# Reshaping an antibody Fv against a BON domain-containing protein

The binder covers a surface of helix and strand near the C-terminal end of its target, a BON domain-containing protein from Flavihumibacter solisilvae. The helix offers aliphatic side chains and amides, the strands offer backbone groups for hydrogen bonding, and lysines flank the patch. All structures and outcomes here are computed, and none has been tested by experiment.

Target sequence: MGLIVALSACKPKDADIEKSIAGAISAYPGVSVTVNDGTATLTGEVADESTRSAVETAAKSVKGVKSVNNQLTVPPPPPPPVTINPDATLQQSVSTIITDMKLSKVNAAVSDGVITLTGEIKKAELPGLIQKLNEIKPKKIENKLVIK

Starting Fv: VH: EVQLQESGPSLVKPSQTLSLTCSVTGDSVRRDIWSWIRKFPGNKLEYMGYIDSDGKTYYHPSLKSRISITRDTSKNQYYLQLNSVTTEDTATYYCASDVDGVWGAGTTVTVSS VL: DIVLTQSPATLSVTPGDSVSLSCRASQSVIMLLHWYQQKSHESPRLLIKYEDKLESGIPSRFSGSGSGTDFTLSINSVETEDFGMYFCQQEFSEPETFGGGTKLEIK

This is the structural model for those sequences.
Amino acid sequence: MGLIVALSACKPKDADIEKSIAGAISAYPGVSVTVNDGTATLTGEVADESTRSAVETAAKSVKGVKSVNNQLTVPPPPPPPVTINPDATLQQSVSTIITDMKLSKVNAAVSDGVITLTGEIKKAELPGLIQKLNEIKPKKIENKLVIK
Amino acid sequence: EVQLQESGPSLVKPSQTLSLTCSVTGDSVRRDIWSWIRKFPGNKLEYMGYIDSDGKTYYHPSLKSRISITRDTSKNQYYLQLNSVTTEDTATYYCASDVDGVWGAGTTVTVSS
Amino acid sequence: DIVLTQSPATLSVTPGDSVSLSCRASQSVIMLLHWYQQKSHESPRLLIKYEDKLESGIPSRFSGSGSGTDFTLSINSVETEDFGMYFCQQEFSEPETFGGGTKLEIK
Repeated sequence: MGLIVALSACKPKDADIEKSIAGAISAYPGVSVTVNDGTATLTGEVADESTRSAVETAAKSVKGVKSVNNQLTVPPPPPPPVTINPDATLQQSVSTIITDMKLSKVNAAVSDGVITLTGEIKKAELPGLIQKLNEIKPKKIENKLVIK
Repeated sequence: EVQLQESGPSLVKPSQTLSLTCSVTGDSVRRDIWSWIRKFPGNKLEYMGYIDSDGKTYYHPSLKSRISITRDTSKNQYYLQLNSVTTEDTATYYCASDVDGVWGAGTTVTVSS
Repeated sequence: DIVLTQSPATLSVTPGDSVSLSCRASQSVIMLLHWYQQKSHESPRLLIKYEDKLESGIPSRFSGSGSGTDFTLSINSVETEDFGMYFCQQEFSEPETFGGGTKLEIK
């Protein structure tokens, strides 16, 4: 087999390719590689898709690699942090006041602490609404209601 | 452009009924809030009351026993009736679109025997 | 009844002056405070609604400010057509009431 091994000496063996890939990807923890007939199979978990692609590219750059079977996984992204939106809290309070007063034709939007009122209201009901809304300390009340 | 014009007598005797008409153009008295305001000698203003879009009325408490505000939507007019007048009811009477802040020219009514 | 007290009763100025007219309420008025102008032999004209909202067609030299019990109408660079009576009105508490007015007159 020495003469046949001499022909094989023109191309790296799978074990040599495997060692070269392992060196090339050594910066990426949790990644494993196996090589069979020039095909490198990557397994493990990496932090994101850009890292998954970077490992594949590094493996492809090694001499003797015919193809890369990328079986690396990426965990799902963490859920976004919960934030308290002051406008959302104010909006909920406004909506409760409007409902409690049975003002079915009044609409309110809140932005930057400003309550904007639209829709329709009876003249006699407006002062009571304004008083209740002022008690929850908005930055301002904008009245765009049609007064009936 | 809403426009309002008062009409009615300029002289009314004490104990009689003052009746004024407001003629409205450019809007319908069926909608919005229509009011009466008066200005006494000496420039003091008094909000007398209103009629709303449903035909419901509000009256100043000091006038409630003797005031009536009504409307006729077919003529596009609304009316003030003030019963049992005295010399203290001498004033310039204005009709107004309460929401638009548009007033009529005013009509001066003197209550005198 | 909410009493609206306007001061001064008369304000004598030269055209080009900037002025402030005061309206003080006997108790708190929230938002529903308005300003009118009435020139000699004319009907009142709404200038400012809801404390500080300039009505359409009213020159930008007019502005309103204040809250609670203290309200101000400001006129930057008074013009000759601005002379006349100014009064505030509240519709927050029944009965609706007017101030006694401020006369703006030429010095």

Numbering runs sequentially along each chain, without an antibody scheme. At the start, heavy-chain Asp52 and Asp54 form salt bridges with target Lys122, while heavy-chain Asp98 and light-chain Glu91 and Glu96 pair with target Lys123. The light chain also lies over the target's helix from Leu126 to Asn134 and its strand from Lys140 to Asn143. Each round mutates the best design so far, the working design, and is compared with it.

## Round 1: heavy-chain Ile33 to Glu, light-chain Lys53 to His

Predicted affinity after these two mutations is reduced. In CDR-H1, Ile33 lies against target Lys123 and Lys148; Glu adds a hydrogen bond to the Lys123 backbone but leaves Lys148. In CDR-L2, His trades the salt bridge to target Glu142 for a hydrogen bond and removes a like-charge approach to target Lys140. Light-chain Tyr50 also loses its hydrogen bond to target Asn143. The losses apparently outweigh the gains, and the starting design stays.

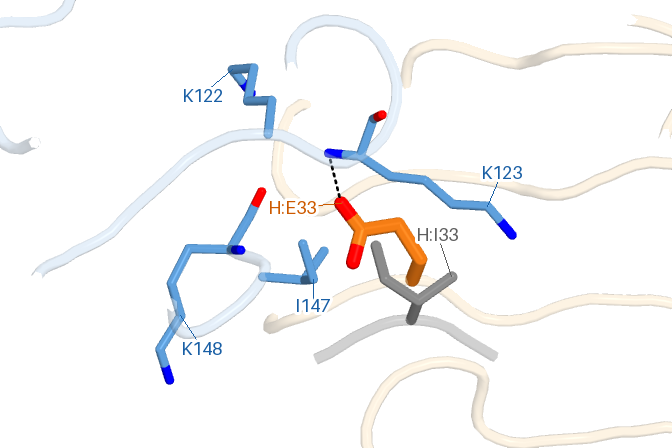
Heavy-chain Ile33 to Glu, with the old side chain gray, the new one orange, and target Lys122, Lys123, Ile147 and Lys148 blue. Here and below, any dashes link polar atoms that lie close in one sampled model; a bond that most other predictions lack is treated as absent in the text.

## Round 2: heavy-chain Tyr50 to Trp and Asp54 to Val

Where these CDR-H2 mutations are made, modelled affinity falls sharply. Trp keeps the tyrosine's contact with target Lys123 and reaches Ala124. Val, however, cannot replace the aspartate's salt bridge to target Lys122, and heavy-chain Asp52 lets go as well. Stripping that lysine of its acidic partners is the likelier cost. Neither mutation is kept.

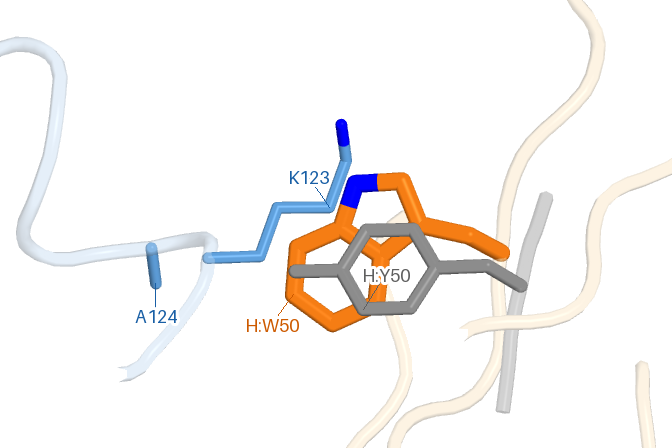
Heavy-chain Tyr50 to Trp beside target Lys123 and Ala124.

## Round 3: heavy-chain Asp52 to Trp, light-chain Phe92 to Ala

With this pair, predicted binding suffers badly, and both are dropped. The variant cannot be placed reliably, so its contacts are unknown. Asp52 pairs with target Lys122, and Phe92 in CDR-L3 covers target Pro127 and Gln131. Swapping a charge for bulk and removing a ring from the helix could each do harm.

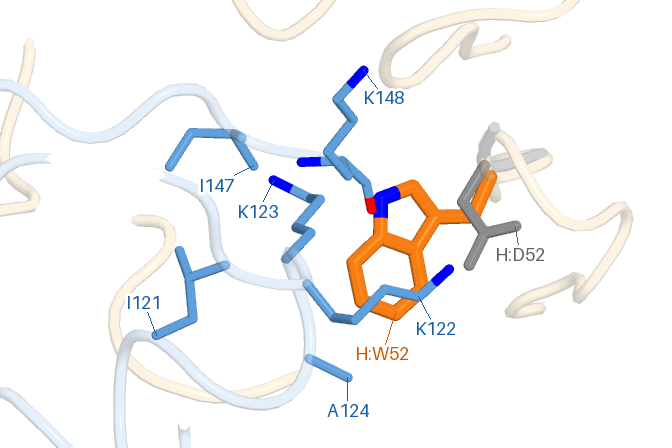
Heavy-chain Asp52 to Trp, laid onto the earlier design's pose, near target Lys122, Lys123 and Lys148.

## Round 4: heavy-chain Asp54 to Lys, light-chain Ile30 to Ser

Computed affinity after these mutations is greatly reduced. Lys54 finds no stable partner, heavy-chain Asp52 also parts from target Lys122, and the Fv shifts on the target. In CDR-L1, Ser exchanges the isoleucine's packing against target Ile130 and Asn134 for a hydrogen bond to Asn134. I suspect the charge reversal beside Lys122, though the pair does not isolate it. The working design stands.

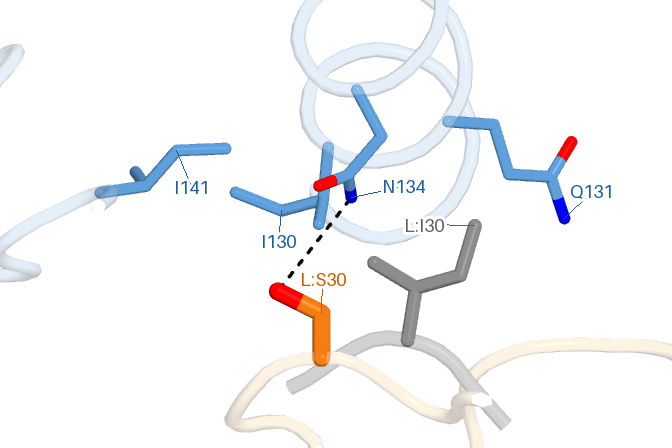
Light-chain Ile30 to Ser with target Ile130, Gln131, Asn134 and Ile141.

## Round 5: heavy-chain Asp32 to Trp, light-chain Leu32 to Tyr

Where both aromatics go in, expected affinity drops steeply, and neither is retained. Asp32 in CDR-H1 only grazes target Ile147, whereas Leu32 in CDR-L1 rests on target Leu126 and Pro127. The larger rings may not fit, but the modelled complex is too uncertain to show that.

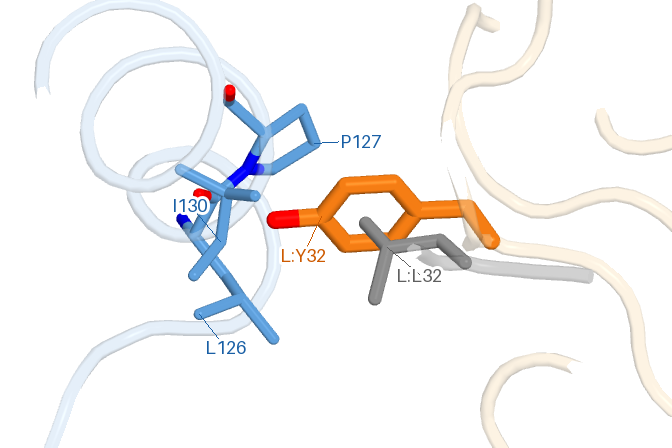
Light-chain Leu32 to Tyr with target Leu126, Pro127 and Ile130.

## Round 6: heavy-chain Tyr50 to Asp, light-chain Tyr50 to Leu

On replacing both tyrosines, predicted binding suffers severely. The heavy-chain ring lies against target Lys123, and the light-chain one, in CDR-L2, both touches and hydrogen-bonds to target Asn143. Shorter side chains may leave those surfaces uncovered, although no trustworthy pose emerges to confirm it. Both tyrosines stay.

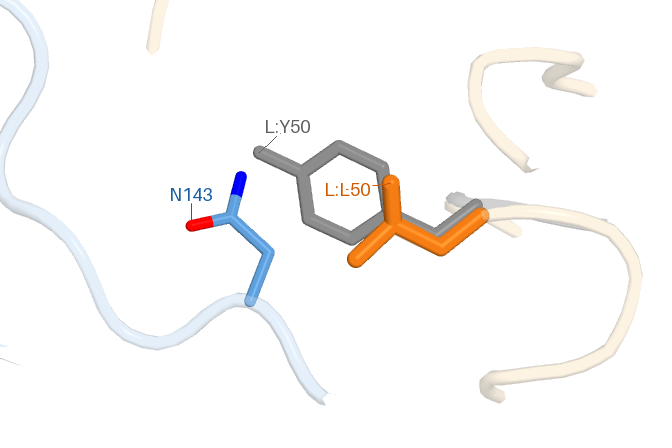
Light-chain Tyr50 to Leu, laid onto the earlier design's pose, beside target Asn143.

## Round 7: heavy-chain Ile33 to Tyr, light-chain Ile30 to Ser

Modelled affinity after these mutations is about unchanged. Tyr33 keeps the isoleucine's contacts, adds target Ile147, and hydrogen-bonds to the backbone of target Lys123 and Lys148. Ser30 again trades packing for a hydrogen bond to target Asn134. Meanwhile heavy-chain Asp52 loses its salt bridge and light-chain Tyr50 its hydrogen bond, so gains and losses may cancel. Nothing is carried forward, but the tolerance of Ser30 here points further toward Lys54 as the trouble in round 4.

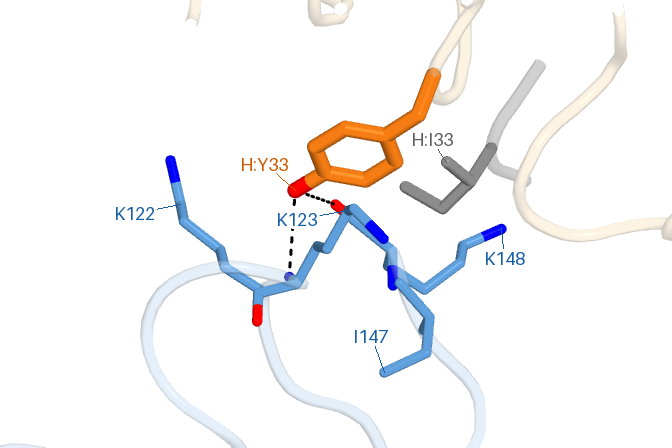
Heavy-chain Ile33 to Tyr among target Lys122, Lys123, Ile147 and Lys148.

## Round 8: heavy-chain Ser53 to Asn and Val99 to Asn

Where these asparagines are introduced, predicted affinity climbs. In CDR-H2, Asn53 keeps the serine's contact with target Lys148 and adds a hydrogen bond to Lys122. In CDR-H3, Val99 scarcely reaches target Ile147, while Asn packs against it and bonds to its backbone. Short amides seem to suit these polar groups, though I cannot divide the credit. The gain comes even though light-chain Lys53 loses its salt bridge to target Glu142 as it draws away from Lys140. Both mutations enter the working design.

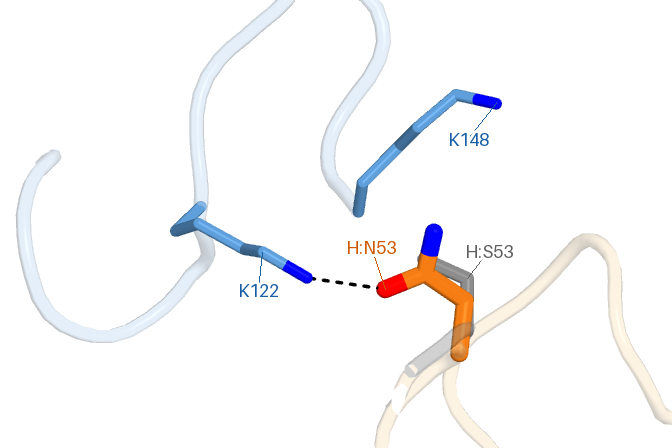
Heavy-chain Ser53 to Asn with target Lys122 and Lys148.

## Round 9: heavy-chain Ile33 to Leu, light-chain Tyr50 to Leu

With leucine at both sites, computed binding suffers heavily. Ile33 now touches target Lys123, Ile147 and Lys148, and Leu gives up Lys148. Light-chain Leu50 still meets target Asn143 but has no hydroxyl to bond with it. These modest changes do not fully explain so large a fall. Both are discarded.

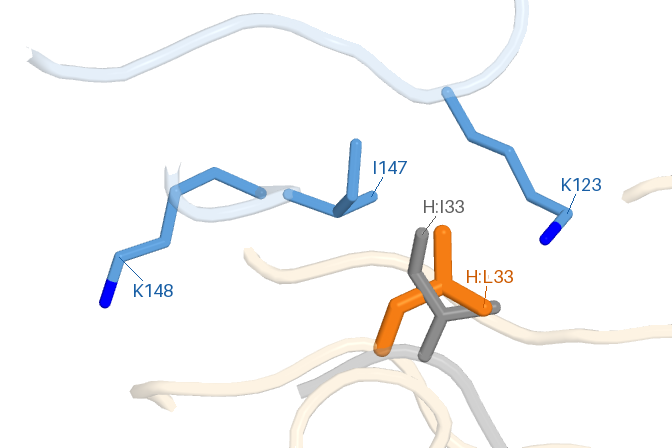
Heavy-chain Ile33 to Leu with target Lys123, Ile147 and Lys148.

## Round 10: light-chain Ile30 to Val, Phe92 to Trp and Glu96 to Asp

Expected affinity after these three mutations is reduced. The smaller Val30 loses target Gln131. Trp92 keeps the phenylalanine's contacts and extends to target Ile130, which light-chain Leu32 no longer touches. Asp96 preserves the salt bridge to target Lys123. The redistributed packing may fit the helix less well, but no single culprit stands out, and the working design is unchanged.

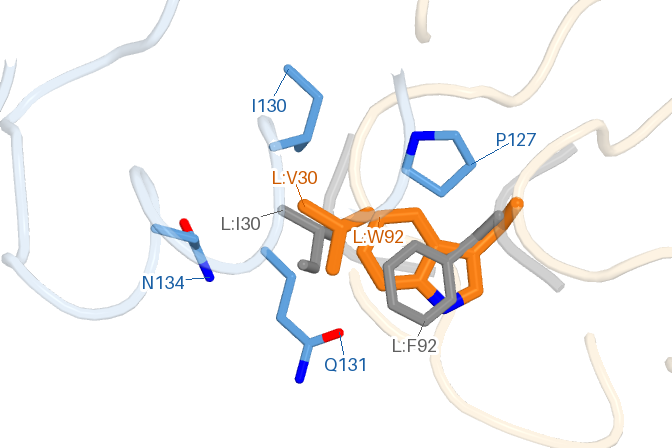
Light-chain Phe92 to Trp and Ile30 to Val with target Pro127, Ile130, Gln131 and Asn134.

## Round 11: light-chain Met31 to Ile, Lys53 to Gln and Phe92 to Met

Where this trio is introduced, modelled affinity rises. Ile31 in CDR-L1 covers target Ile130 and Ile141 as methionine does, and Met92 takes over the phenylalanine's place on target Pro127 and Gln131. The visible gain is at position 53, where Lys merely brushes target Asn143 and Gln hydrogen-bonds to its backbone. A neutral amide may suit this strand, although better hydrophobic fit could also contribute. All three are carried forward.

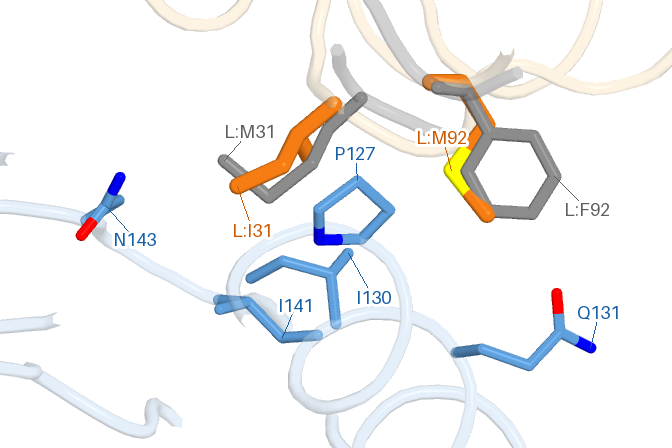
Light-chain Met31 to Ile and Phe92 to Met with target Pro127, Ile130, Gln131 and Ile141.

## Round 12: heavy-chain Asn53 to Gln and Asn99 to Leu, light-chain Gln53 to Tyr

On exchanging these amides, predicted binding suffers greatly. The longer heavy-chain Gln53 bonds to the backbone of target Lys148 instead of to Lys122. Leu99 still touches target Ile147 but loses the backbone hydrogen bond, and light-chain Tyr53 makes no lasting contact. Heavy-chain Asp52 also loses its salt bridge, and heavy-chain Ile33 leaves target Ile147 and Lys148. The polar network seems sensitive to both length and chemistry, and the earlier amides stay.

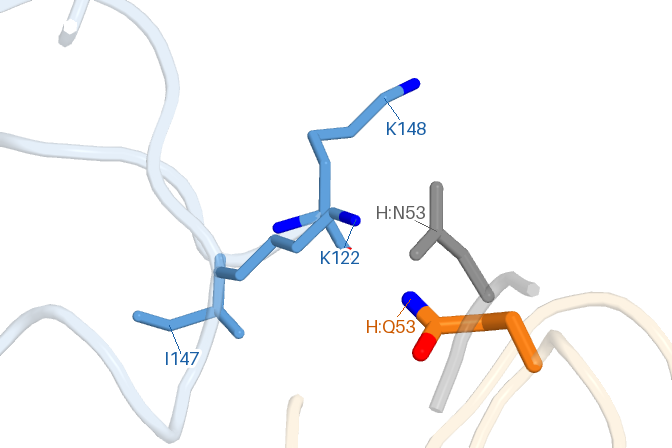
Heavy-chain Asn53 to Gln with target Lys122, Ile147 and Lys148.

## Round 13: heavy-chain Tyr50 to Glu, light-chain Glu91 to Tyr and Glu96 to Asp

Computed affinity after these mutations is essentially unchanged. All three surround target Lys123. In CDR-L3, Tyr91 gives up a salt bridge to pack against that lysine and target Leu126, while heavy-chain Glu50 adds a bridge the tyrosine could not make, and Asp96 keeps its own. The lysine appears to accept negative charge from either chain. With no clear gain, the working design stays.

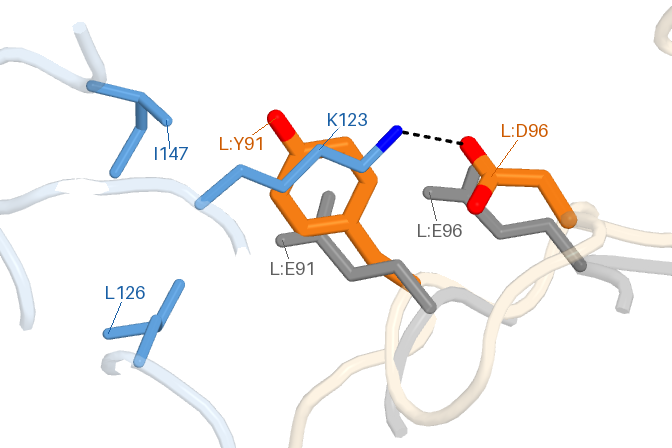
Light-chain Glu91 to Tyr and Glu96 to Asp with target Lys123, Leu126 and Ile147.

## Round 14: heavy-chain Asp32 to His and Ile33 to Thr

Where these CDR-H1 mutations are made, predicted affinity climbs. Thr is branched like Ile and stays against target Lys123, but trades packing on Ile147 and Lys148 for a hydrogen bond to the Lys148 backbone. His32 remains peripheral, like the aspartate, just skimming target Val146 to Lys148. The new bond is a plausible cause, though His32 may contribute. Both join the working design.

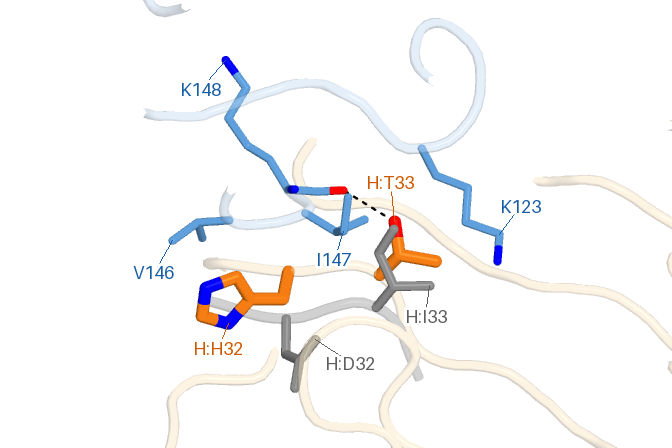
Heavy-chain Ile33 to Thr and Asp32 to His with target Lys123, Val146, Ile147 and Lys148.

## Round 15: light-chain Ile31 to Leu and Tyr50 to Met

With these two mutations, modelled binding suffers. Leu31 keeps the contacts with target Ile130 and Ile141. Met50 still touches target Asn143 but loses the tyrosine's hydrogen bond there and its contact with Leu126. Light-chain Gln53 also releases the Asn143 backbone, and light-chain Ile30 leaves target Ile130 and Gln131. The tyrosine may help organize this region, though it is never mutated alone. Neither mutation is kept.

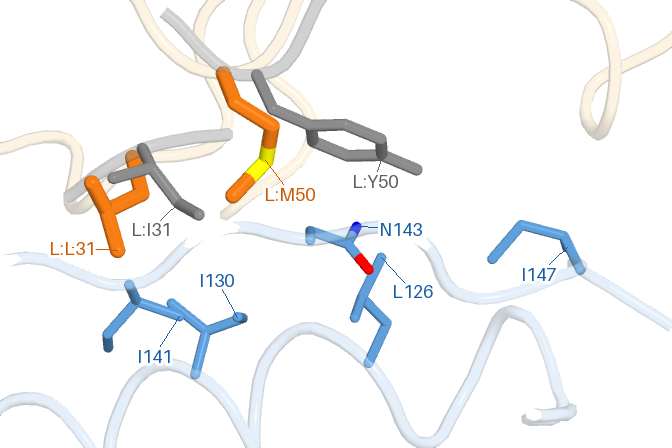
Light-chain Ile31 to Leu and Tyr50 to Met with target Leu126, Ile130, Ile141 and Asn143.

## The resulting design and what this target wants

The best design comes from round 14 and is predicted to bind far better than the start. It carries heavy-chain His32, Thr33, Asn53 and Asn99, with light-chain Ile31, Gln53 and Met92, and its interface is modelled with confidence.

Final Fv: VH: EVQLQESGPSLVKPSQTLSLTCSVTGDSVRRHTWSWIRKFPGNKLEYMGYIDNDGKTYYHPSLKSRISITRDTSKNQYYLQLNSVTTEDTATYYCASDNDGVWGAGTTVTVSS VL: DIVLTQSPATLSVTPGDSVSLSCRASQSVIILLHWYQQKSHESPRLLIKYEDQLESGIPSRFSGSGSGTDFTLSINSVETEDFGMYFCQQEMSEPETFGGGTKLEIK

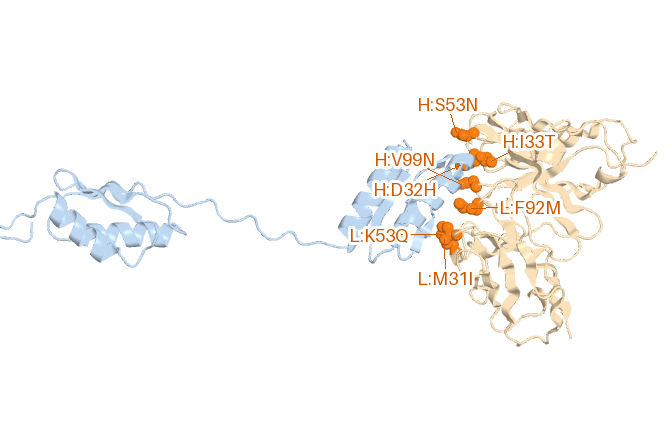
The whole final complex, with the target pale blue, the binder pale orange, and side chains that differ from the start as orange spheres.

The predictions favor acids around the target's lysines: heavy-chain Asp52 and Asp54 for Lys122, heavy-chain Asp98 with light-chain Glu91 and Glu96 for Lys123, and light-chain Asp52 for Lys140. The charges around Lys123 tolerate some rearrangement. Over the helix, the models favor medium-sized hydrophobic side chains at light-chain positions 30, 31, 32 and 92. Along the strands they favor neutral hydrogen-bonding groups: heavy-chain Thr33 and Asn99 and light-chain Gln53 for the target's backbone, heavy-chain Asn53 for its Lys122, and light-chain Tyr50 for its Asn143.

They argue against a hydrophobic or positive residue at heavy-chain 54, an aliphatic replacement for light-chain Tyr50, and bulky aromatics at heavy-chain 52 or at position 32 of either chain. Because the mutations always come in groups, each of these single-position preferences remains an inference.